User: The target is the bacterial transcriptional regulator BkdR, possibly just one domain: MHLLEEQGVIDGYVALLNPAAVDLRFTAFVRITLERQDKATVEHFAKEMEKAPEVLECHLMAGSYDYLLRVTVRDLDDYQRFQMETLTKIKGIRNVETEIPLKRIKQTTRLPI
The starting antibody Fv is: VH: EVQLQQSGPVLVKPGASVKISCKASGYNSNVWTIHWVRQSNGKSLEWIGRIWYLLELTSYKHNFKDKASLTVDKSSSTAYMELHSLTSEDSAVYYCARDHPAYWGQGTTLTVSS VL: QAVVTQESALTTSPGETVTLTCRSSTGAVTTSNYANWVQEKPDHLFTGLIAGTTYRPPGVPARFSGSLIGDKAALTITGAQTEDEAIYFCALSYSGISVFGGGTKLTVL

Predicted structure:
């Protein structure tokens, strides 16, 4: 095990928390389209996403929209708070489309090695 | 800019039902909450209920559960409140308001008169 | 059966700082109560000032701020202006059910 860490094959150790046990019972996938694709708008959006603890993933997408977020919060009212406090204050967002998963079939960090 | 446009004033007789509309414009999100509130004769505000636009989930104050029905039409970005079994005590100005509520409609005057 | 209580009236002067409070009969107000502050001006003109305890929507003057002070939600007007003379309502949420206070009449002399 020490050799794998020294070689950078093992990048670290983290605990996997049960979201319900920490009262994070609501997940949303959020599609973001920006008003413009200029450097200033993109960098501002990315900076705000890095600050937001509710945003667990933020990906630049190739396709019909620009970013996909995975957001975790306590409930629907808490999601509305997040949308107000984080998303609506970001200038340059053209469209926010929220999709709510009904069932988690699979989610894993296990690599197929 | 967000704008909420409500339907015009309504005069009806006791026992009737009425449907008040609230059309949202100028907002580019599919997640919003519409609250309905009334004010009778310049008195304090009464919260009636709310609806989540996306999931169409509703919450009502207990005394309005059988009085009001909240719906949305996603194709037209319009929320509706239907009021049932109207009495003169339901005469008031009814407001829709959006997003906890940050943006308010102009109000709809309802007069219930025999 | 929550009751939300506000001062019935307050008087201030231009340039002064005034704080309006919003108390819950159920206990301390927390961020889970999503305190909202709404201004009513003459002819039933309603404007949302503060949402979710502290959030100020775009277009609302920076002199308005929301906070929790002790067991209450608070609306603070820093440097009151004569056009701030209005009725101010707070609303608190309890498990998705909102309750309005009776409103505070603010007079600016």
């Amino acid at each position: 095990m020490h050799l794998l860490e020294e070689q950078g094959v093992i990048d670290g150790y983290v605990a996997l928390l049960n979201p319900a046990a920490v009262d994070l019972r609501f997940t949303a996938f959020v599609r973001i389209t920006l008003e413009r694709q200029d450097k200033a708008t993109v960098e501002h959006f990315a900076k705000e996403m890095e600050k937001a603890p509710e945003v667990l993933e933020c990906h630049l997408m190739a396709g019909s929209y620009d970013y996909l977020l995975r957001v975790t919060v306590r409930d629907l009212d808490d999601y509305q708070r997040f949308q107000m406090e984080t998303l609506t204050k970001i200038k340059g967002i053209r469209n926010v489309e929220t999709e709510i998963p009904l069932k988690r079939i699979k989610q894993t960090t296990r690599l197929p090695i | 800019e967000v704008q909420l446009q409500q339907s015009g004033p309504v005069l009806v007789k006791p026992g009737a039902s009425v449907k008040i509309s609230c059309k949202a414009s100028g907002y580019n999100s599919n997640v919003w909450t519409i609250h309905w509130v009334r004010q009778s004769n310049g008195k304090s505000l009464e919260w009636i209920g709310r609806i989540w636009y996306l999931l169409e989930l509703t919450s009502y104050k207990h005394n309005f559960k059988d009085k009001a029905s909240l719906t949305v039409d996603k194709s037209s970005s319009t929320a509706y409140m239907e009021l049932h079994s109207l009495t003169s005590e339901d005469s008031a100005v009814y407001y829709c308001a959006r997003d906890h509520p940050a943006y308010w409609g102009q109000g709809t005057t309802l007069t219930v008169s025999s | 059966q929550a009751v939300v209580t506000q001062e019935s009236a307050l008087t201030t002067s231009p340039g002064e700082t005034v704080t309006l409070t919003c108390r819950s009969s159920t206990g301390a107000v927390t961020t889970s109560n999503y305190a909202n502050w709404v201004q009513e001006k003459p002819d039933h003109l309603f404007t949302g000032l503060i949402a979710g305890t502290t959030y100020r929507p775009p277009g609302v003057p920076a002199r308005f701020s929301g906070s929790l002070i002790g067991d209450k939600a608070a609306l603070t007007i820093t440097g009151a202006q004569t056009e701030d003379e209005a009725i101010y309502f707070c609303a608190l949420s309890y498990s998705g059910i909102s309750v309005f206070g009776g409103g505070t009449k603010l007079t600016v002399l």
Where do they meet?

Model: The heavy-chain loops reach the target's helical stretch from Leu76 to Thr88 and its Val96 to Thr98 strand, while the light chain lies along the helical part. Numbering is sequential within each chain. All structures and outcomes here come from computational prediction, not measurement.

User: What happens with heavy-chain Val31 to Gly and His100 to Phe?

Model: This design ranks better and becomes the parent. Gly31 gives up packing on target Tyr79 and Thr98, but its backbone hydrogen-bonds to Gln80 as well as Gln83, perhaps because it can approach more closely. Phe100 only grazes target Met84, where histidine packed against Gln80 and Met84.

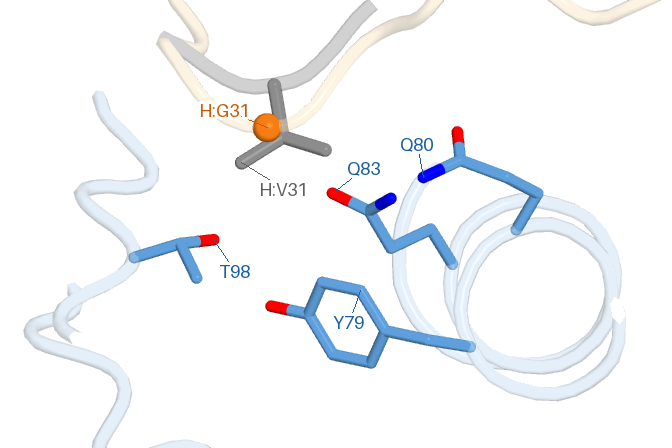
Heavy-chain Val31 to Gly near target Tyr79, Gln80, Gln83 and Thr98, with the old side chain gray, the new orange and the target blue. In every panel, a dashed line is a polar contact in that particular model; only those that persist from model to model count as bonds in the text.

User: Heavy-chain Ser29 to Thr and Phe100 to Arg, with light-chain Ser32 to Asp?

Model: It ranks far worse, so the parent stays. Arg100 and Asp32 form salt bridges with target Asp77 and Arg74, and Thr29 bonds to Val96's backbone. These gains may not repay losses elsewhere, including heavy-chain Gly31's bond to target Gln83.

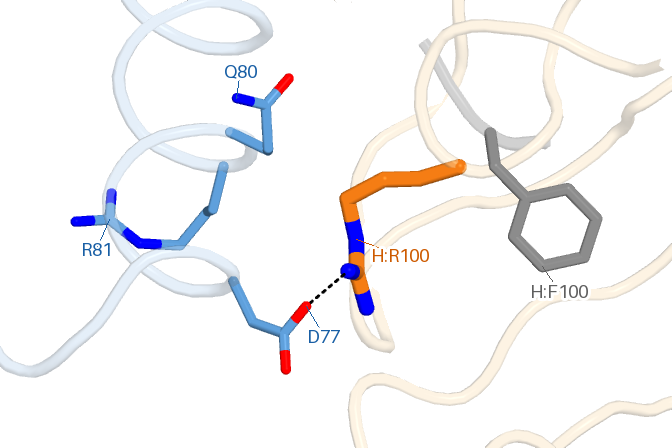
Heavy-chain Phe100 to Arg near target Asp77, Gln80 and Arg81.

User: Heavy-chain Thr33 to Phe and Trp52 to Phe, plus light-chain Tyr55 to Phe?

Model: A stronger binder is expected, and all three mutations carry forward. Phe33 packs on target Leu76, which threonine hardly reached, plausibly covering more nonpolar surface. Phe52 keeps target Leu76 and Ile100 but releases Phe26. Phe55 loses its hydroxyl's bond to target Met84's backbone, retains packing and adds Lys89.

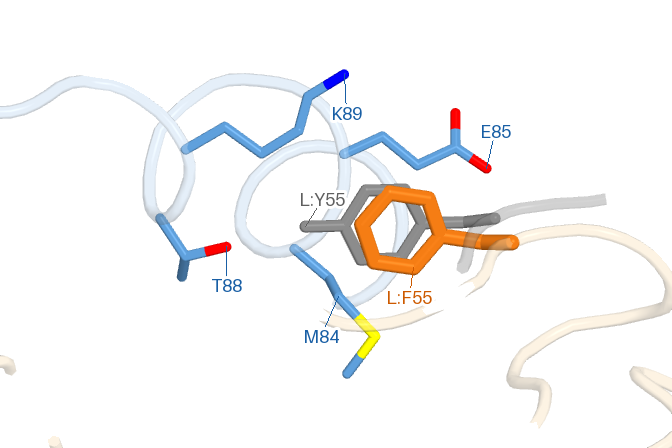
Light-chain Tyr55 to Phe near target Met84, Glu85, Thr88 and Lys89.

User: Heavy-chain Asn28 to Gln, Ser29 to Lys and Asp99 to Gln?

Model: The design ranks better and takes over as parent. Gln99 packs on target Met84, where a neutral side chain may sit more comfortably than aspartate. However, Gln28 loses hydrogen bonds to target Asn95 and Val96, and Lys29 makes no lasting contact, so the contacts explain the gain only partly.

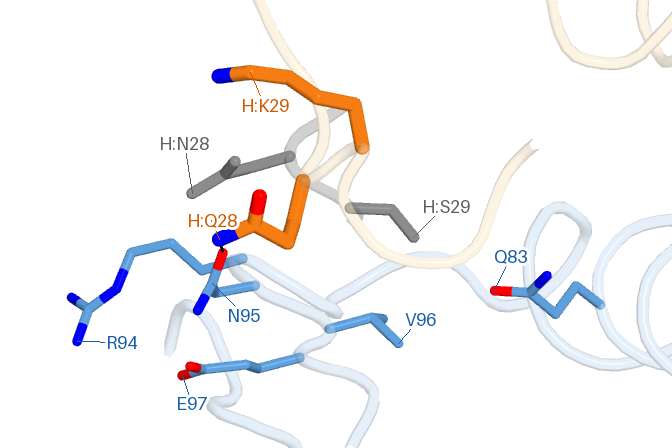
Heavy-chain Asn28 to Gln and Ser29 to Lys near target Gln83 and Arg94 to Glu97.

User: Heavy-chain Gly31 to Phe with light-chain Tyr34 to His?

Model: That pair ranks far worse. Phe31 loses glycine's backbone bonds to target Gln80 and Gln83, suggesting little room for a ring. His34 packs on target Asp77 and Asp78 but lacks tyrosine's bond to Arg74.

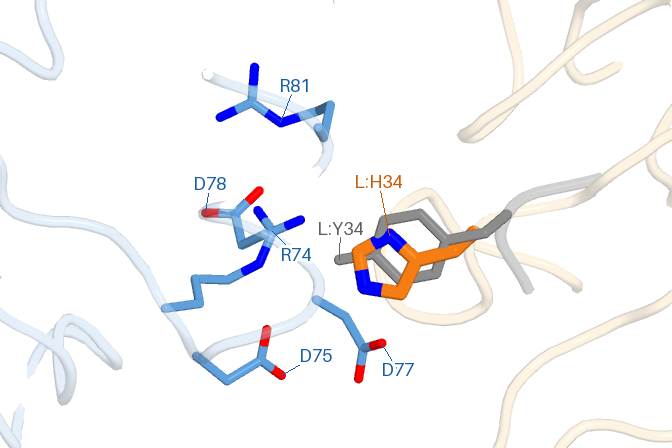
Light-chain Tyr34 to His near target Arg74, Asp77 and Asp78.

User: Heavy-chain Phe52 to Val, with light-chain Ala51 to Ser and Phe55 to Tyr?

Model: Predicted binding is much weaker. Valine loses target Ile100 and scarcely reaches Leu76. Ser51 still packs on target Met84 and Tyr55 regains its bond there, but the pose shifts, breaking heavy-chain Asn30's bond to target Thr98.

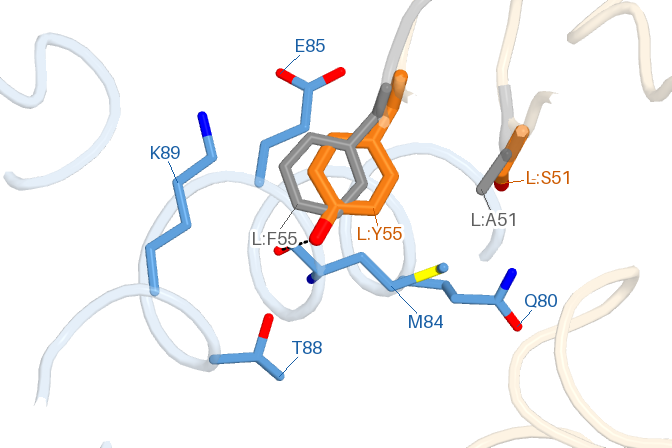
Light-chain Phe55 to Tyr and Ala51 to Ser near target Gln80, Met84 and Glu85.

User: What about heavy-chain Phe52 to Met and Leu54 to Phe?

Model: They rank far worse. The antibody moves, Met52 loses target Leu76, and Phe54 merely brushes Thr98, where leucine packed on Thr98 and Ile100. Shape seems to matter here beyond being hydrophobic.

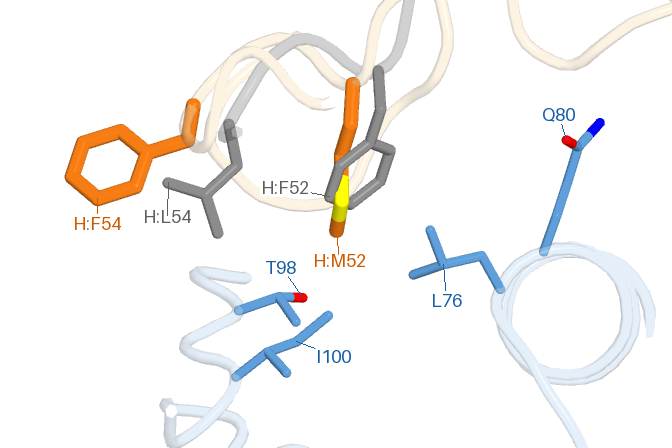
Heavy-chain Phe52 to Met and Leu54 to Phe near target Leu76, Thr98 and Ile100.

User: Heavy-chain Gln28 to Asn, Gly31 to Val and Phe33 to Ser?

Model: Expect a weaker binder. In a shifted pose, neither Asn28 nor Val31 holds a contact. Ser33 hydrogen-bonds to target Gln80 but gives up the ring's packing on Leu76 and Gln80.

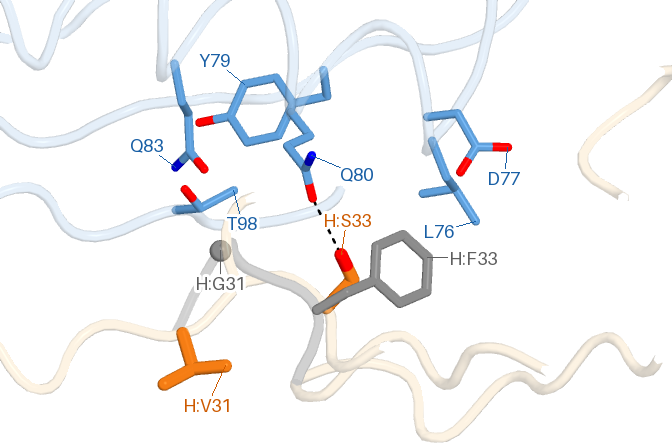
Heavy-chain Phe33 to Ser and Gly31 to Val near target Leu76, Gln80 and Gln83.

User: Heavy-chain Tyr27 to Ala, Leu54 to Phe and Leu55 to Arg?

Model: This ranks far worse, with a displaced pose. Alanine loses tyrosine's packing on target Val96, and neither leucine replacement keeps Ile100, a nonpolar partner probably ill suited to arginine.

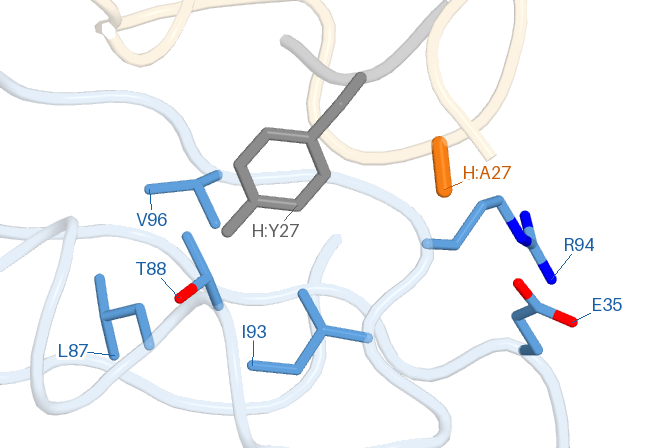
Heavy-chain Tyr27 to Ala near target Ile93, Arg94 and Val96.

User: Light-chain Tyr34 to Phe and Phe55 to Val?

Model: The parent ranks better than this design. Phe34 keeps packing on target Asp77 but has no hydroxyl to bond with Arg74. Val55 still meets target Met84 and Glu85, though presumably over less area. Either change could be responsible.

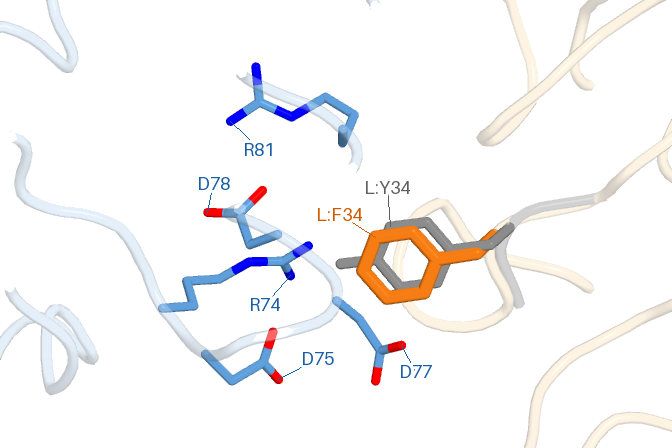
Light-chain Tyr34 to Phe near target Arg74, Asp77 and Asp78.

User: Heavy-chain Asn30 to Ser, Gly31 to Ala and Phe52 to Leu?

Model: It ranks worse. Ser30 trades the bond to target Thr98's backbone for packing on Val96, and Leu52 loses Ile100. Ala31 lacks both of glycine's bonds, hinting that even a methyl group intrudes.

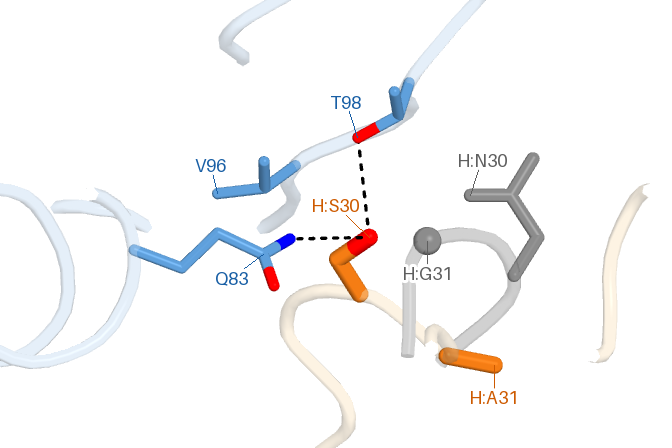
Heavy-chain Asn30 to Ser and Gly31 to Ala near target Gln83, Val96 and Thr98, with the old binder laid onto the new pose.

User: Heavy-chain Gln28 to Tyr and Arg50 to Gly, plus light-chain Phe55 to Leu?

Model: A much weaker binder is predicted. Tyr28 gains bonds to the backbone of target Gln83 and Thr88, and Leu55 adds packing on Arg81. Gly50, though, removes the salt bridge to target Asp77, plausibly the main cost.

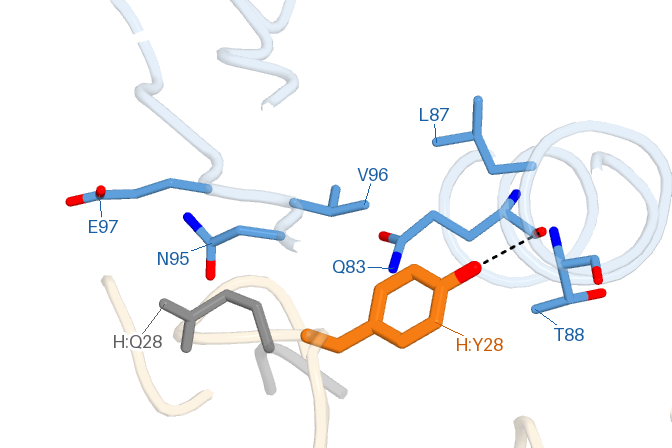
Heavy-chain Gln28 to Tyr near target Gln83, Thr88 and Val96.

User: Heavy-chain Gly31 to Leu and Leu55 to Tyr?

Model: These rank far worse, and no reliable pose emerges. Added bulk might disturb the parent's contacts with target Gln80, Gln83 and Ile100, but that is conjecture.

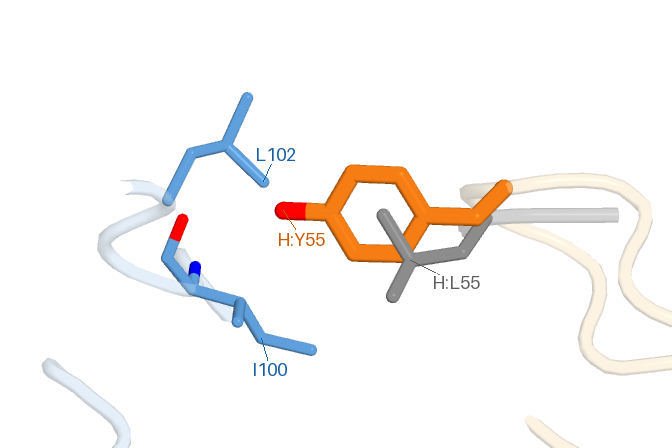
Heavy-chain Leu55 to Tyr near target Ile100 and Leu102, with the variant laid onto the parent's pose.

User: Heavy-chain Phe52 to Met and Gln99 to His?

Model: The result ranks far worse. Both replacements keep their target partners, Leu76 and Ile100 for Met52 and Met84 for His99. The cost may be indirect, since heavy-chain Asn30 and Gly31 lose their bonds to target Thr98 and Gln80.

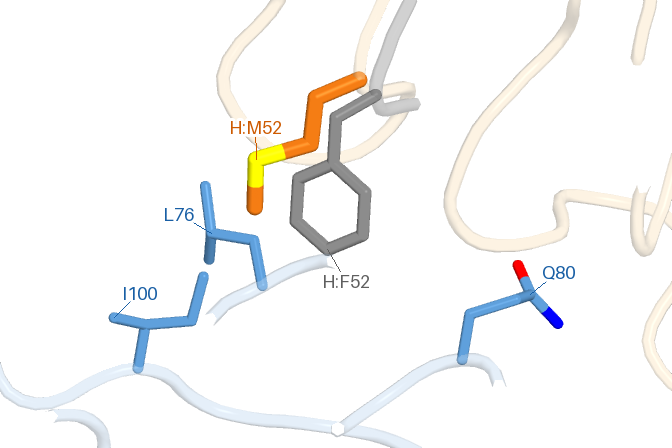
Heavy-chain Phe52 to Met near target Leu76, Gln80 and Ile100.

User: Heavy-chain Arg50 to Tyr, Leu54 to Arg and Phe100 to Ile?

Model: Binding is expected to be far weaker, with a pose too uncertain to read. Tyr50 cannot form the salt bridge to target Asp77, and Arg54 puts charge where leucine packed on Ile100. Phe100 had little contact to lose.

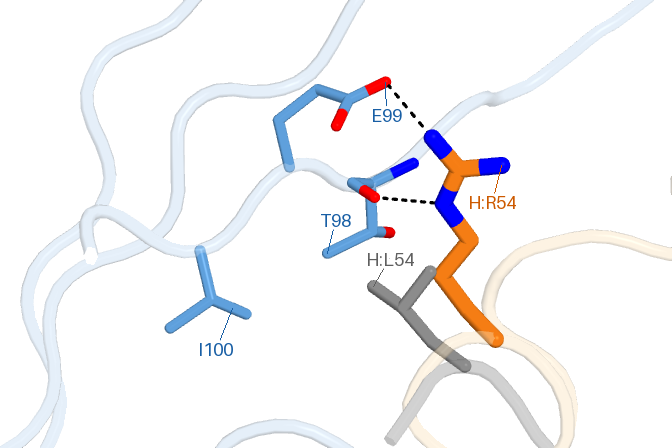
Heavy-chain Leu54 to Arg near target Thr98, Glu99 and Ile100.

User: Heavy-chain Asn30 to Arg, with light-chain Ser32 to Lys and Tyr34 to Trp?

Model: This combination ranks far worse. Arg30 exchanges the bond to target Thr98 for a salt bridge with Glu97. Trp34 packs more widely but loses the bond to target Arg74, which Lys32, like serine, only skims. The lost hydrogen bonds may outweigh the additions.

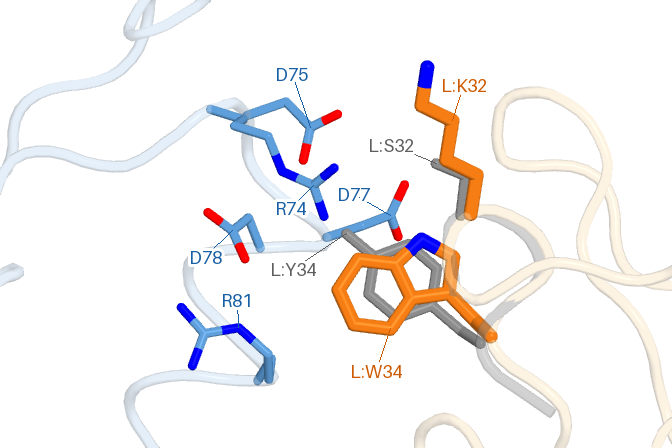
Light-chain Tyr34 to Trp and Ser32 to Lys near target Arg74, Asp77, Asp78 and Arg81.

User: Heavy-chain Asn30 to Gly, Gly31 to Phe and Phe52 to Met?

Model: The design ranks far worse. Gly30 loses target Thr98, Phe31 loses Gln80 and Gln83, and Met52 keeps Leu76 without Ile100, probably loosening both loops.

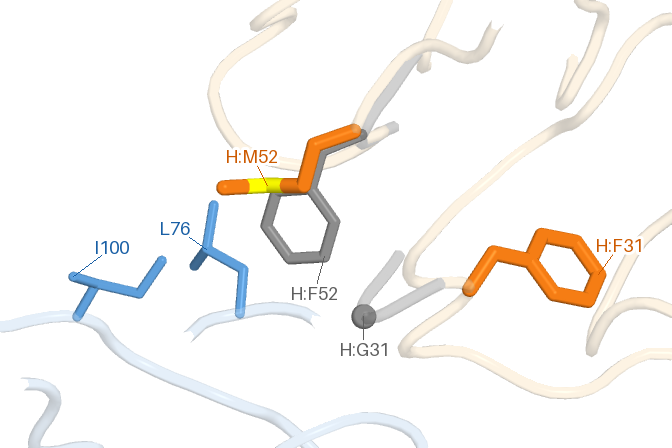
Heavy-chain Gly31 to Phe and Phe52 to Met near target Leu76 and Ile100, with the old binder laid onto the new pose.

User: Which design is best overall?

Model: The parent from the fourth design ranks far better than the start, with a moderately confident predicted interface. It carries heavy-chain Gln28, Lys29, Gly31, Phe33, Phe52, Gln99 and Phe100, plus light-chain Phe55: VH: EVQLQQSGPVLVKPGASVKISCKASGYQKNGWFIHWVRQSNGKSLEWIGRIFYLLELTSYKHNFKDKASLTVDKSSSTAYMELHSLTSEDSAVYYCARQFPAYWGQGTTLTVSS VL: QAVVTQESALTTSPGETVTLTCRSSTGAVTTSNYANWVQEKPDHLFTGLIAGTTFRPPGVPARFSGSLIGDKAALTITGAQTEDEAIYFCALSYSGISVFGGGTKLTVL

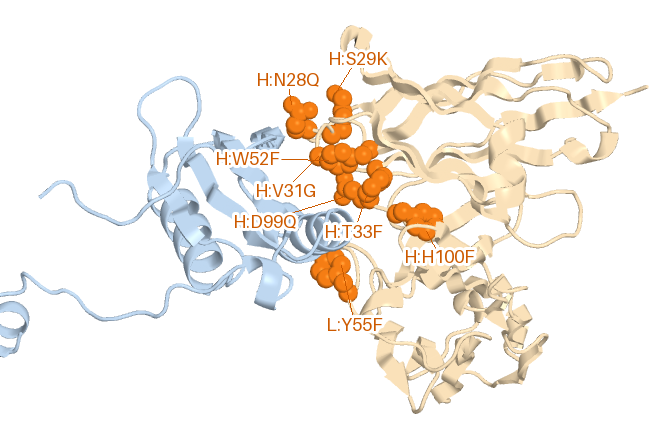
The final complex, with the target pale blue, the binder pale orange and side chains that differ from the start as orange spheres.

User: What does this target want from a binder?

Model: Mutations always come in groups here, so individual credit is inferred. The predictions favor hydrophobic cover over target Leu76 and Ile100, from heavy-chain Phe33, Phe52, Leu54 and Leu55. Target Met84 takes uncharged neighbors: heavy-chain Trp32 and Gln99, and light-chain Ala51 and Phe55.

They also favor precise polar anchors: heavy-chain Gly31's backbone to target Gln80 and Gln83, heavy-chain Asn30 to target Thr98, heavy-chain Arg50 to target Asp77, and light-chain Tyr34 to target Arg74. They disfavor any side chain tried at heavy-chain 31, aliphatic replacements at heavy-chain 52, bulkier or charged residues at heavy-chain 54 and 55, and new salt bridges that come at the expense of those anchors.